The target was a 4Fe-4S ferredoxin from Clostridia, one of a family of small iron-sulfur proteins that carry electrons. The site on it was a patch of helix and loop with a neighbouring strand, and the binder was a nanobody of 123 residues.

The target sequence, possibly a single domain of the protein: MVPPKKNFKWSYLIEASKCKNCATCWLECRDDAIYVEDNANYAIDQDKCQRCARCYNACPVEAIQRVPFEAAS

The starting nanobody: QVQLQESGGGLVQAGGSLRLSCAASGRISDNGYIGWFRQAPGKEREFVTAIRVRNDKTNYADSVKGRFTISRDNAKNTAYLQMNSLKPEDTAVYYCAGDDGDYDGDYYYRAYWGQGTQVTVSS

Structure prediction before any mutation:
């Protein structure tokens, strides 16, 4: 039997209107969950994200929002 | 500790090309990166590009996408930045940056910086 995934309390979402495209979150992410869309927006792949909060804590313009895990699924 | 050494900068006409190199003097872990930032006079330093060591995934600033290409040679512990179709607005000091991934418990990686190499693009 495969062990269940971690029980996450929070998920993280990038608010594109606040993001300044500085790449800080991409550089900090150890799980390769940050990607850049064709319109230059940064986004978080919720399936890869391990909810470690590194990007949230590192963003210099606080563009990353913490939300309940269920809301981002 | 990782030390980074840039080379390859210079003066070039608009539309021309340059190739920058960044040699690293230590291992960068799988979670680390090597890349470039640049700083023009009177402006803040900005991200240009980086490559993730683990999987060679790349990230490019929108202003250079399609014109610049980052690559690396793992055997030489060196990253390369091929800059094509250069414009006067690319004029800046280019800094190599990297992260060895050896993090002691803070939420942020410790970045290492080279001393910079000047790229000047004349019109």
């Amino acid at each position: 039997m495969v062990p269940p995934k971690k029980n996450f309390k929070w998920s993280y979402l990038i608010e594109a209107s606040k993001c300044k495209n500085c790449a800080t979150c991409w550089l900090e992410c150890r799980d390769d969950a940050i990607y850049v869309e064709d319109n230059a927006n940064y986004a978080i792949d919720q399936d890869k994200c391990q909810r470690c909060a590194r990007c949230y804590n590192a963003c210099p313009v606080e563009a990353i929002q913490r939300v309940p895990f269920e809301a981002a699924s | 500790q990782v030390q980074l050494q840039e080379s390859g900068g210079g003066l070039v006409q608009a539309g021309g090309s340059l190739r920058l190199s960044c040699a690293a003097s230590g291992r960068i872990s799988d979670n680390g990166y090597i890349g470039w930032f640049r700083q023009a006079p009177g402006k803040e330093r900005e991200f240009v590009t980086a490559i993730r060591v683990r999987n060679d995934k790349t990230n490019y600033a929108d202003s250079v996408k399609g014109r610049f290409t980052i690559s690396r040679d793992n055997a030489k512990n060196t990253a390369y930045l091929q800059m094509n179709s250069l414009k006067p607005e690319d004029t800046a000091v280019y800094y190599c940056a990297g992260d060895d991934g050896d993090y002691d418990g803070d939420y942020y990686y410790r970045a290492y910086w080279g001393q910079g190499t000047q790229v000047t693009v004349s019109s």

Residue numbers run sequentially along each chain and follow no antibody scheme. The target presented a hydrophobic pair, Trp26 and Leu27, followed closely by the charged Glu28, Arg30 and Asp32. The starting nanobody met this stretch with its three binding loops, CDR1 to CDR3, and part of its framework. All structures and effects on binding described here were computed, with none measured, and each outcome reflects how a predicted interface was rated.

For the R52L variant, altered in CDR2, binding was expected to be weaker than that of the starting design. The binder's Arg52 had hydrogen-bonded to the backbone of target Trp26 and Cys29, lain against Trp26 and formed a salt bridge with Asp32. Leucine could supply none of the polar interactions, which probably explained why no reliable binding mode emerged.

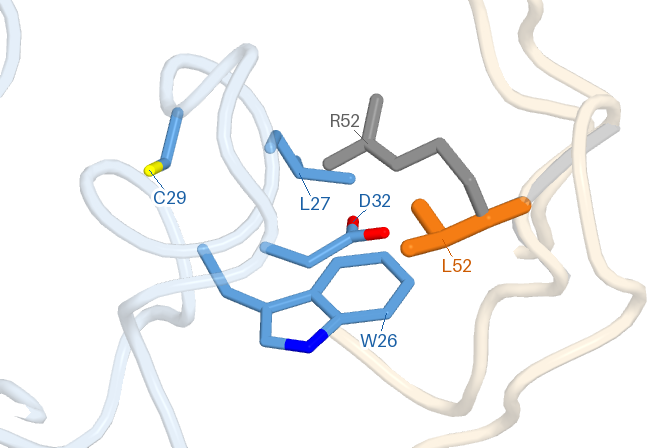
R52L laid onto the earlier pose, with the old side chain in gray, the new one in orange and target Trp26, Leu27, Cys29 and Asp32 in blue. Only one of the repeated predictions is pictured each time, with dashes for its possible hydrogen bonds; the discussion ignores those that don't recur across predictions.

Variant N31S, in CDR1, had a predicted affinity similar to that of the starting design. Serine rested against target Arg30 as asparagine had, so one small polar residue apparently served as well as another. Binder Arg52 lost its salt bridge to target Asp32, and binder Tyr109 its packing against Glu28, at no evident cost. The substitution was not kept.

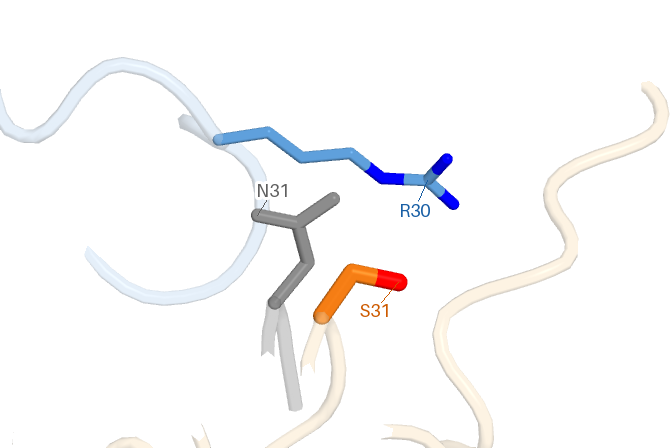
N31S beside target Arg30.

The substitution Y107H was made in CDR3, and the computed outcome was no change in binding. Either ring only grazed target Arg54, leaving little to gain or lose. Target Asp32 exchanged one salt-bridge partner on the binder, Arg52, for another, Lys57. The starting design stayed in place.

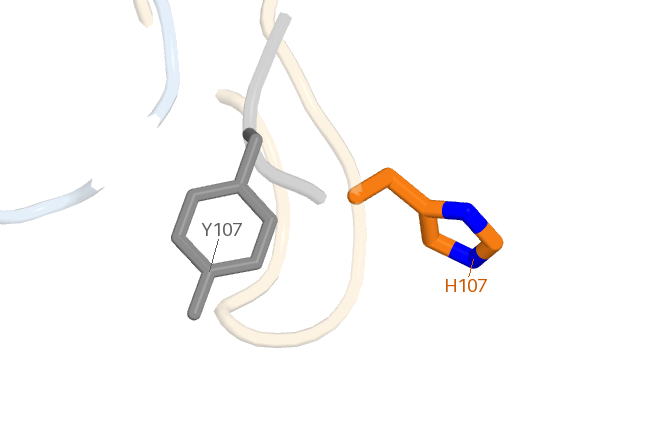
Y107H, with the old binder laid onto the new pose and no target residue near enough to draw.

The predicted consequence of R54Y, in CDR2, was weakened binding. The binder's Arg54 had paired with target Asp32, and the tyrosine variant could not be placed with confidence. Removing a positive charge beside that carboxylate was the likely cause.

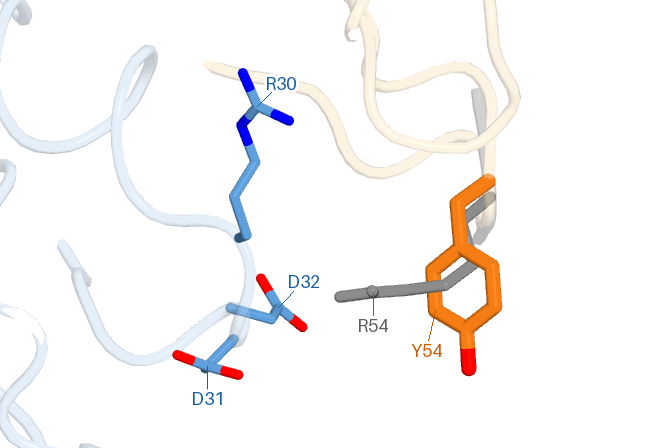
R54Y near target Arg30, Asp31 and Asp32.

The sequence containing N55G was modelled as binding more loosely than the starting design. Asn55 in CDR2 had donated a hydrogen bond to target Asp32. Glycine removed the amide and may also have made the loop more flexible, although the predicted complex was too uncertain to show this.

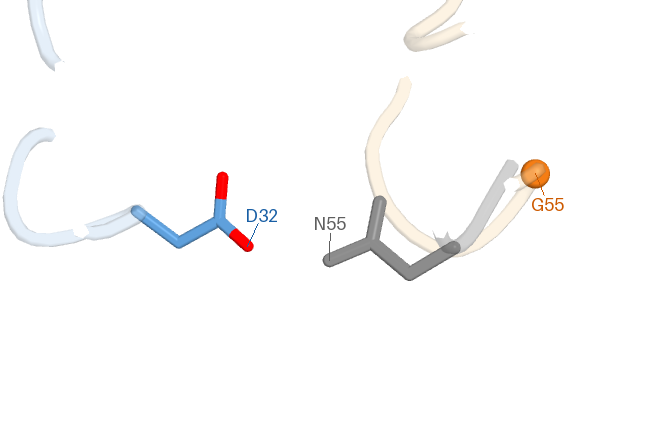
N55G laid onto the earlier pose, with target Asp32.

For the R52Y variant, the expectation was weaker binding than the starting design's, and its position on the target was unresolved. Tyrosine has a hydrogen-bond donor, but on a rigid, neutral ring. It presumably could not reproduce arginine's reach to the backbone of target Trp26 and Cys29 or its attraction to Asp32.

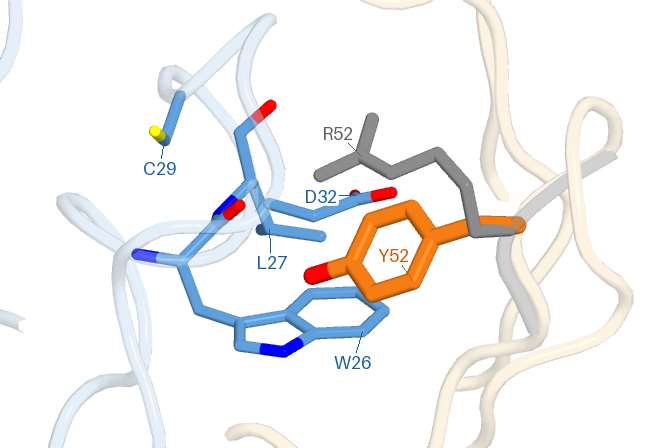
R52Y laid onto the earlier pose, with target Trp26, Leu27, Cys29 and Asp32.

Variant N55K had a lower predicted affinity than the starting design. Lysine might have seemed a natural partner for target Asp32, to which Asn55 had hydrogen-bonded, yet no dependable arrangement resulted. Its length, or another positive charge among the binder's Arg52, Arg54 and Lys57, may have been poorly tolerated.

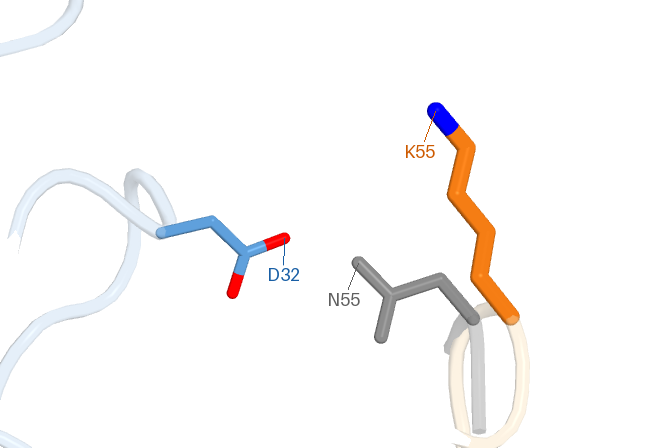
N55K laid onto the earlier pose, next to target Asp32.

The binder received N59V in CDR2, and the computed outcome was a decline in binding. Asn59 had both leaned on target Trp26 and hydrogen-bonded to Tyr42. The variant's contacts were uncertain, but valine's branched hydrocarbon could not form that bond, suggesting that hydrophobic contact alone was insufficient here.

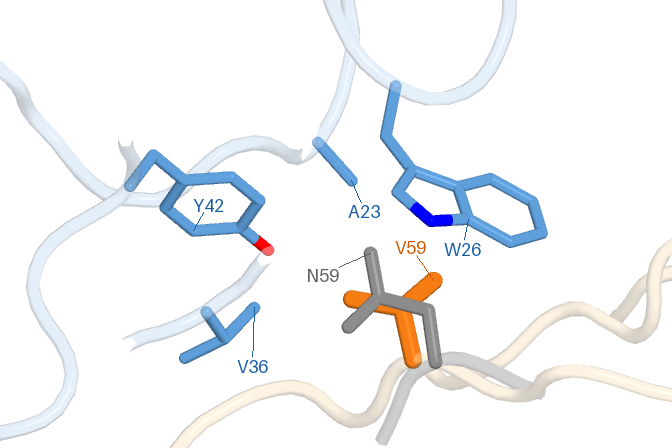
N59V among target Ala23, Trp26, Val36 and Tyr42.

The predicted consequence of R54K was preserved binding. Lysine retained the charge with which binder Arg54 had engaged target Asp32, and the contrast with tyrosine suggested that this charge mattered. The complex was not modelled confidently, however, so survival of the salt bridge remained a conjecture. The starting design was still the best design so far.

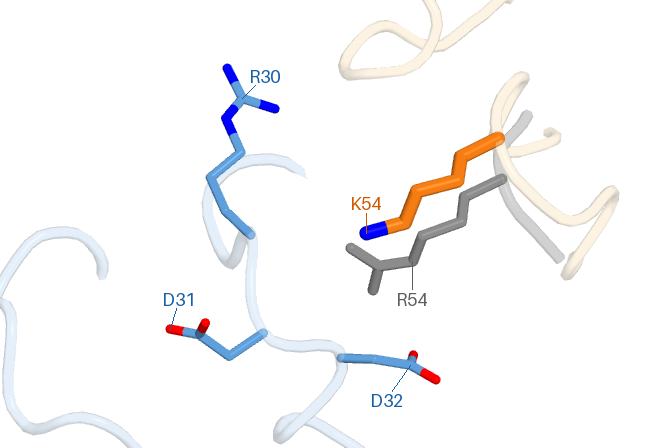
R54K near target Arg30, Asp31 and Asp32.

The sequence containing Y33N, in CDR1, was predicted to bind more loosely. The ring of binder Tyr33 had covered target Leu27. A small, polar asparagine probably offered the leucine too little nonpolar surface, and the variant found no well-defined placement.

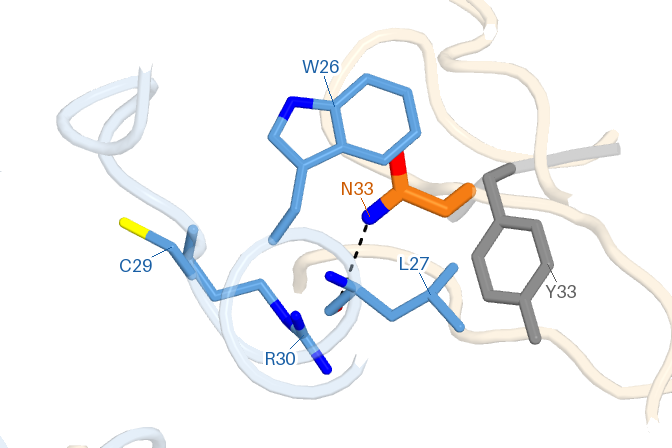
Y33N with target Trp26, Leu27, Cys29 and Arg30.

For the R52K variant, binding was expected to be stronger than the starting design's. Lys52 kept the hydrogen bonds to the backbone of target Trp26 and Cys29 and the contact with Trp26, added packing against Leu27, and gave up the salt bridge with Asp32. Taken with the leucine and tyrosine results, this suggested that the position needed a flexible, positively charged donor for the backbone carbonyls more than it needed the ion pair. R52K was carried forward.

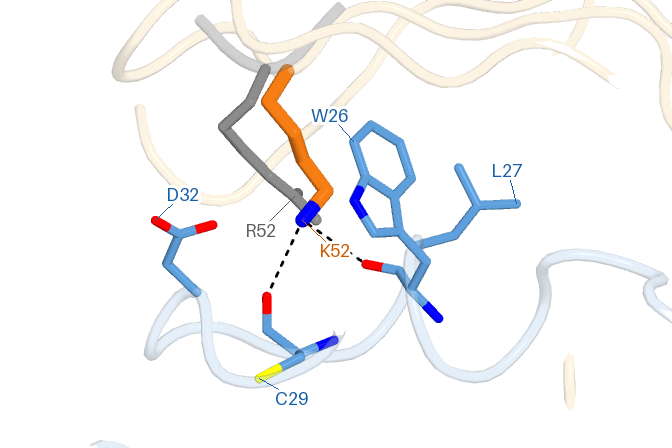
R52K with target Trp26, Leu27, Cys29 and Asp32.

Variant N31Y had a predicted affinity similar to that of the best design so far, which now carried Lys52. Tyrosine lay against target Arg30, as asparagine had. Although aromatic rings can stack favorably on arginine, no advantage appeared, and Asn31 was retained.

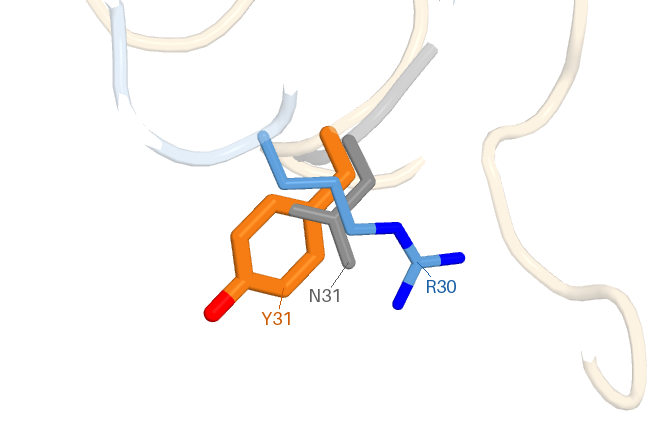
N31Y beside target Arg30.

The substitution G101N was made in CDR3, and the computed outcome was an improvement in binding. Gly101 had offered only a main-chain hydrogen bond to target Arg30. Asparagine preserved it and added hydrogen bonds to the backbone of target Leu27 and Glu28 and to target Arg54. An amide can donate and accept at once, which plausibly suited a spot where helix carbonyls lay near an arginine.

Elsewhere, binder Asp104 gained a salt bridge with target Arg54, and binder Ala50 and Tyr107 settled against Trp26 and Thr24, respectively. A close approach of like charges between binder Asp99 and target Glu28 disappeared, as did the contact of binder Lys52 with Leu27. The benefit may therefore have extended beyond the new amide. G101N was carried forward with R52K.

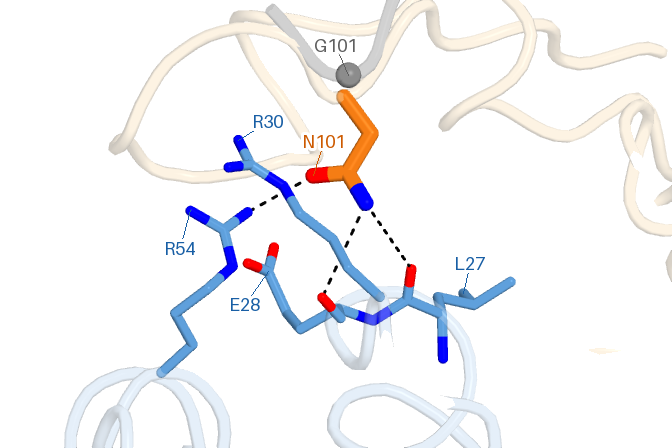
G101N with target Leu27, Glu28, Arg30 and Arg54.

The predicted consequence of N31Y, now made in the design carrying Lys52 and Asn101, was weakened binding. Tyrosine made fuller contact with target Arg30, which Asn31 by then only brushed, and binder Lys52 regained Leu27. However, binder Asn101 lost its hydrogen bond to the Glu28 backbone, while binder Phe47 and Ala50 parted from Leu27 and Trp26, respectively. A previously neutral substitution thus seemed to disturb the fit that had come with Asn101, and it was discarded.

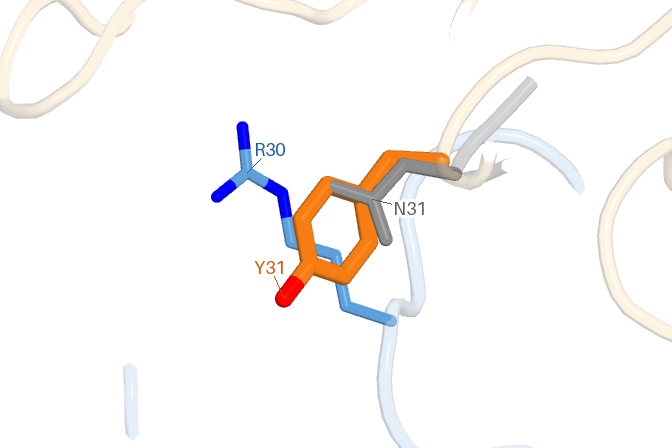
N31Y in the Asn101 design, beside target Arg30.

The sequence containing Y107F was modelled as binding about as tightly as the best design so far. Binder Tyr107 had rested on target Thr24, whereas phenylalanine, lacking the hydroxyl, made only glancing contact with Leu27. As with histidine earlier, the position appeared to contribute little, and tyrosine stayed.

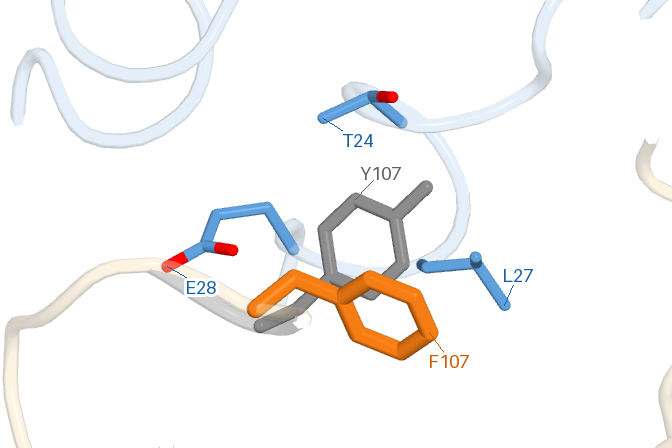
Y107F with target Thr24, Leu27 and Glu28.

For the Y33W variant, binding was expected to be stronger than that of the best design so far. Tryptophan lay on target Leu27 as tyrosine had, and its broader ring probably covered the leucine better, consistent with the decline seen for asparagine. At target Asp32, a salt bridge from binder Lys57 appeared while the hydrogen bond from Asn55 was lost, an exchange that may also have contributed. Y33W was carried forward.

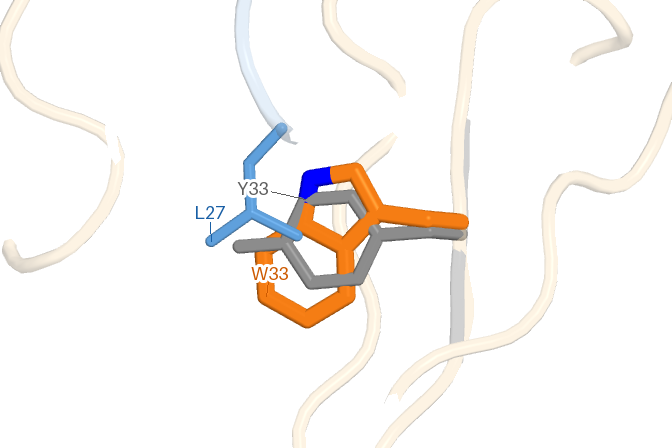
Y33W against target Leu27.

Variant A50L, in CDR2, had a far lower predicted affinity than the best design so far. The methyl group of binder Ala50 had sat directly against target Trp26. Leucine most likely overfilled that space and held the surfaces apart, although no trustworthy model of the complex emerged to confirm a clash. Alanine was kept.

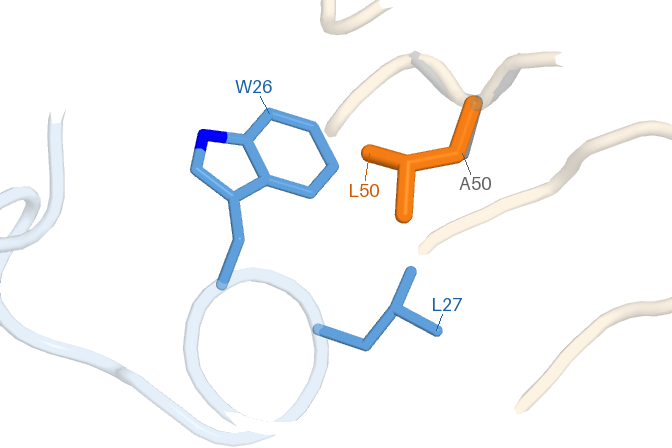
A50L laid onto the earlier pose, with target Trp26 and Leu27.

The binder received N59Y, and the computed outcome was a steep decline in binding. Asn59 had fitted against target Trp26 while hydrogen-bonding to Tyr42, and with tyrosine the binding geometry became uncertain. The ring was probably too large, and its hydroxyl too distant, to stand in for the amide. Together with the valine result, this pointed to a need for both compactness and polarity.

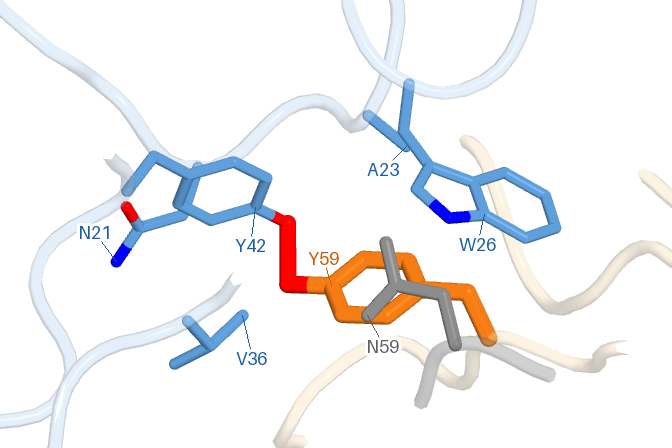
N59Y among target Asn21, Ala23, Trp26, Val36 and Tyr42.

The best design overall combined R52K, G101N and Y33W. It was predicted to bind far better than the starting nanobody, and its interface was modelled with confidence.

Its sequence: QVQLQESGGGLVQAGGSLRLSCAASGRISDNGWIGWFRQAPGKEREFVTAIKVRNDKTNYADSVKGRFTISRDNAKNTAYLQMNSLKPEDTAVYYCAGDDNDYDGDYYYRAYWGQGTQVTVSS

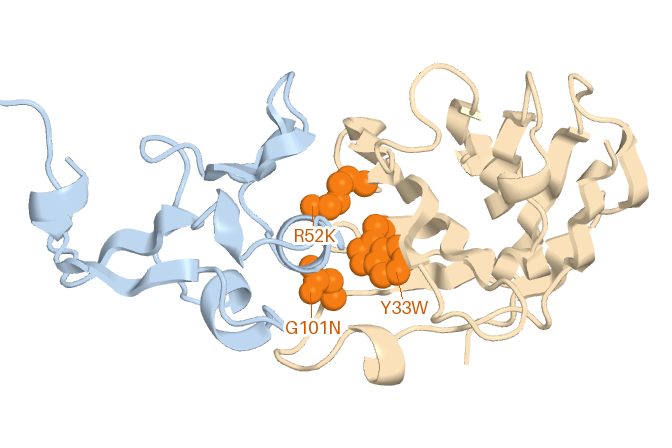
The final complex, with the target in pale blue, the binder in pale orange and the side chains introduced by Y33W, R52K and G101N as orange spheres.

For this target, the predictions favored a binder that covered Trp26 and Leu27 while hydrogen-bonding to the backbone from Trp26 to Cys29. On the binder, that meant a broad aromatic ring at position 33 over Leu27 and a small side chain at position 50 against Trp26. Lysine at position 52 and asparagine at position 101 served the target backbone, with the latter also reaching target Arg54, and a compact amide at position 59 spanned target Trp26 and Tyr42.

Complementary charges surrounded this core, with binder Lys57, Asp104 and Arg110 paired to target Asp32, Arg54 and Glu28, respectively. In the starting design, the predictions also preferred a positive residue at binder position 54 and asparagine at 55, although neither kept its bond to Asp32 in the final model. Binder positions 31 and 107 offered no gain among the residues tried. The predictions disfavored added bulk at 50 or 59, valine at 59, uncharged replacements at 52 or 54, a small polar residue at 33, and tyrosine at 31 once Asn101 was in place.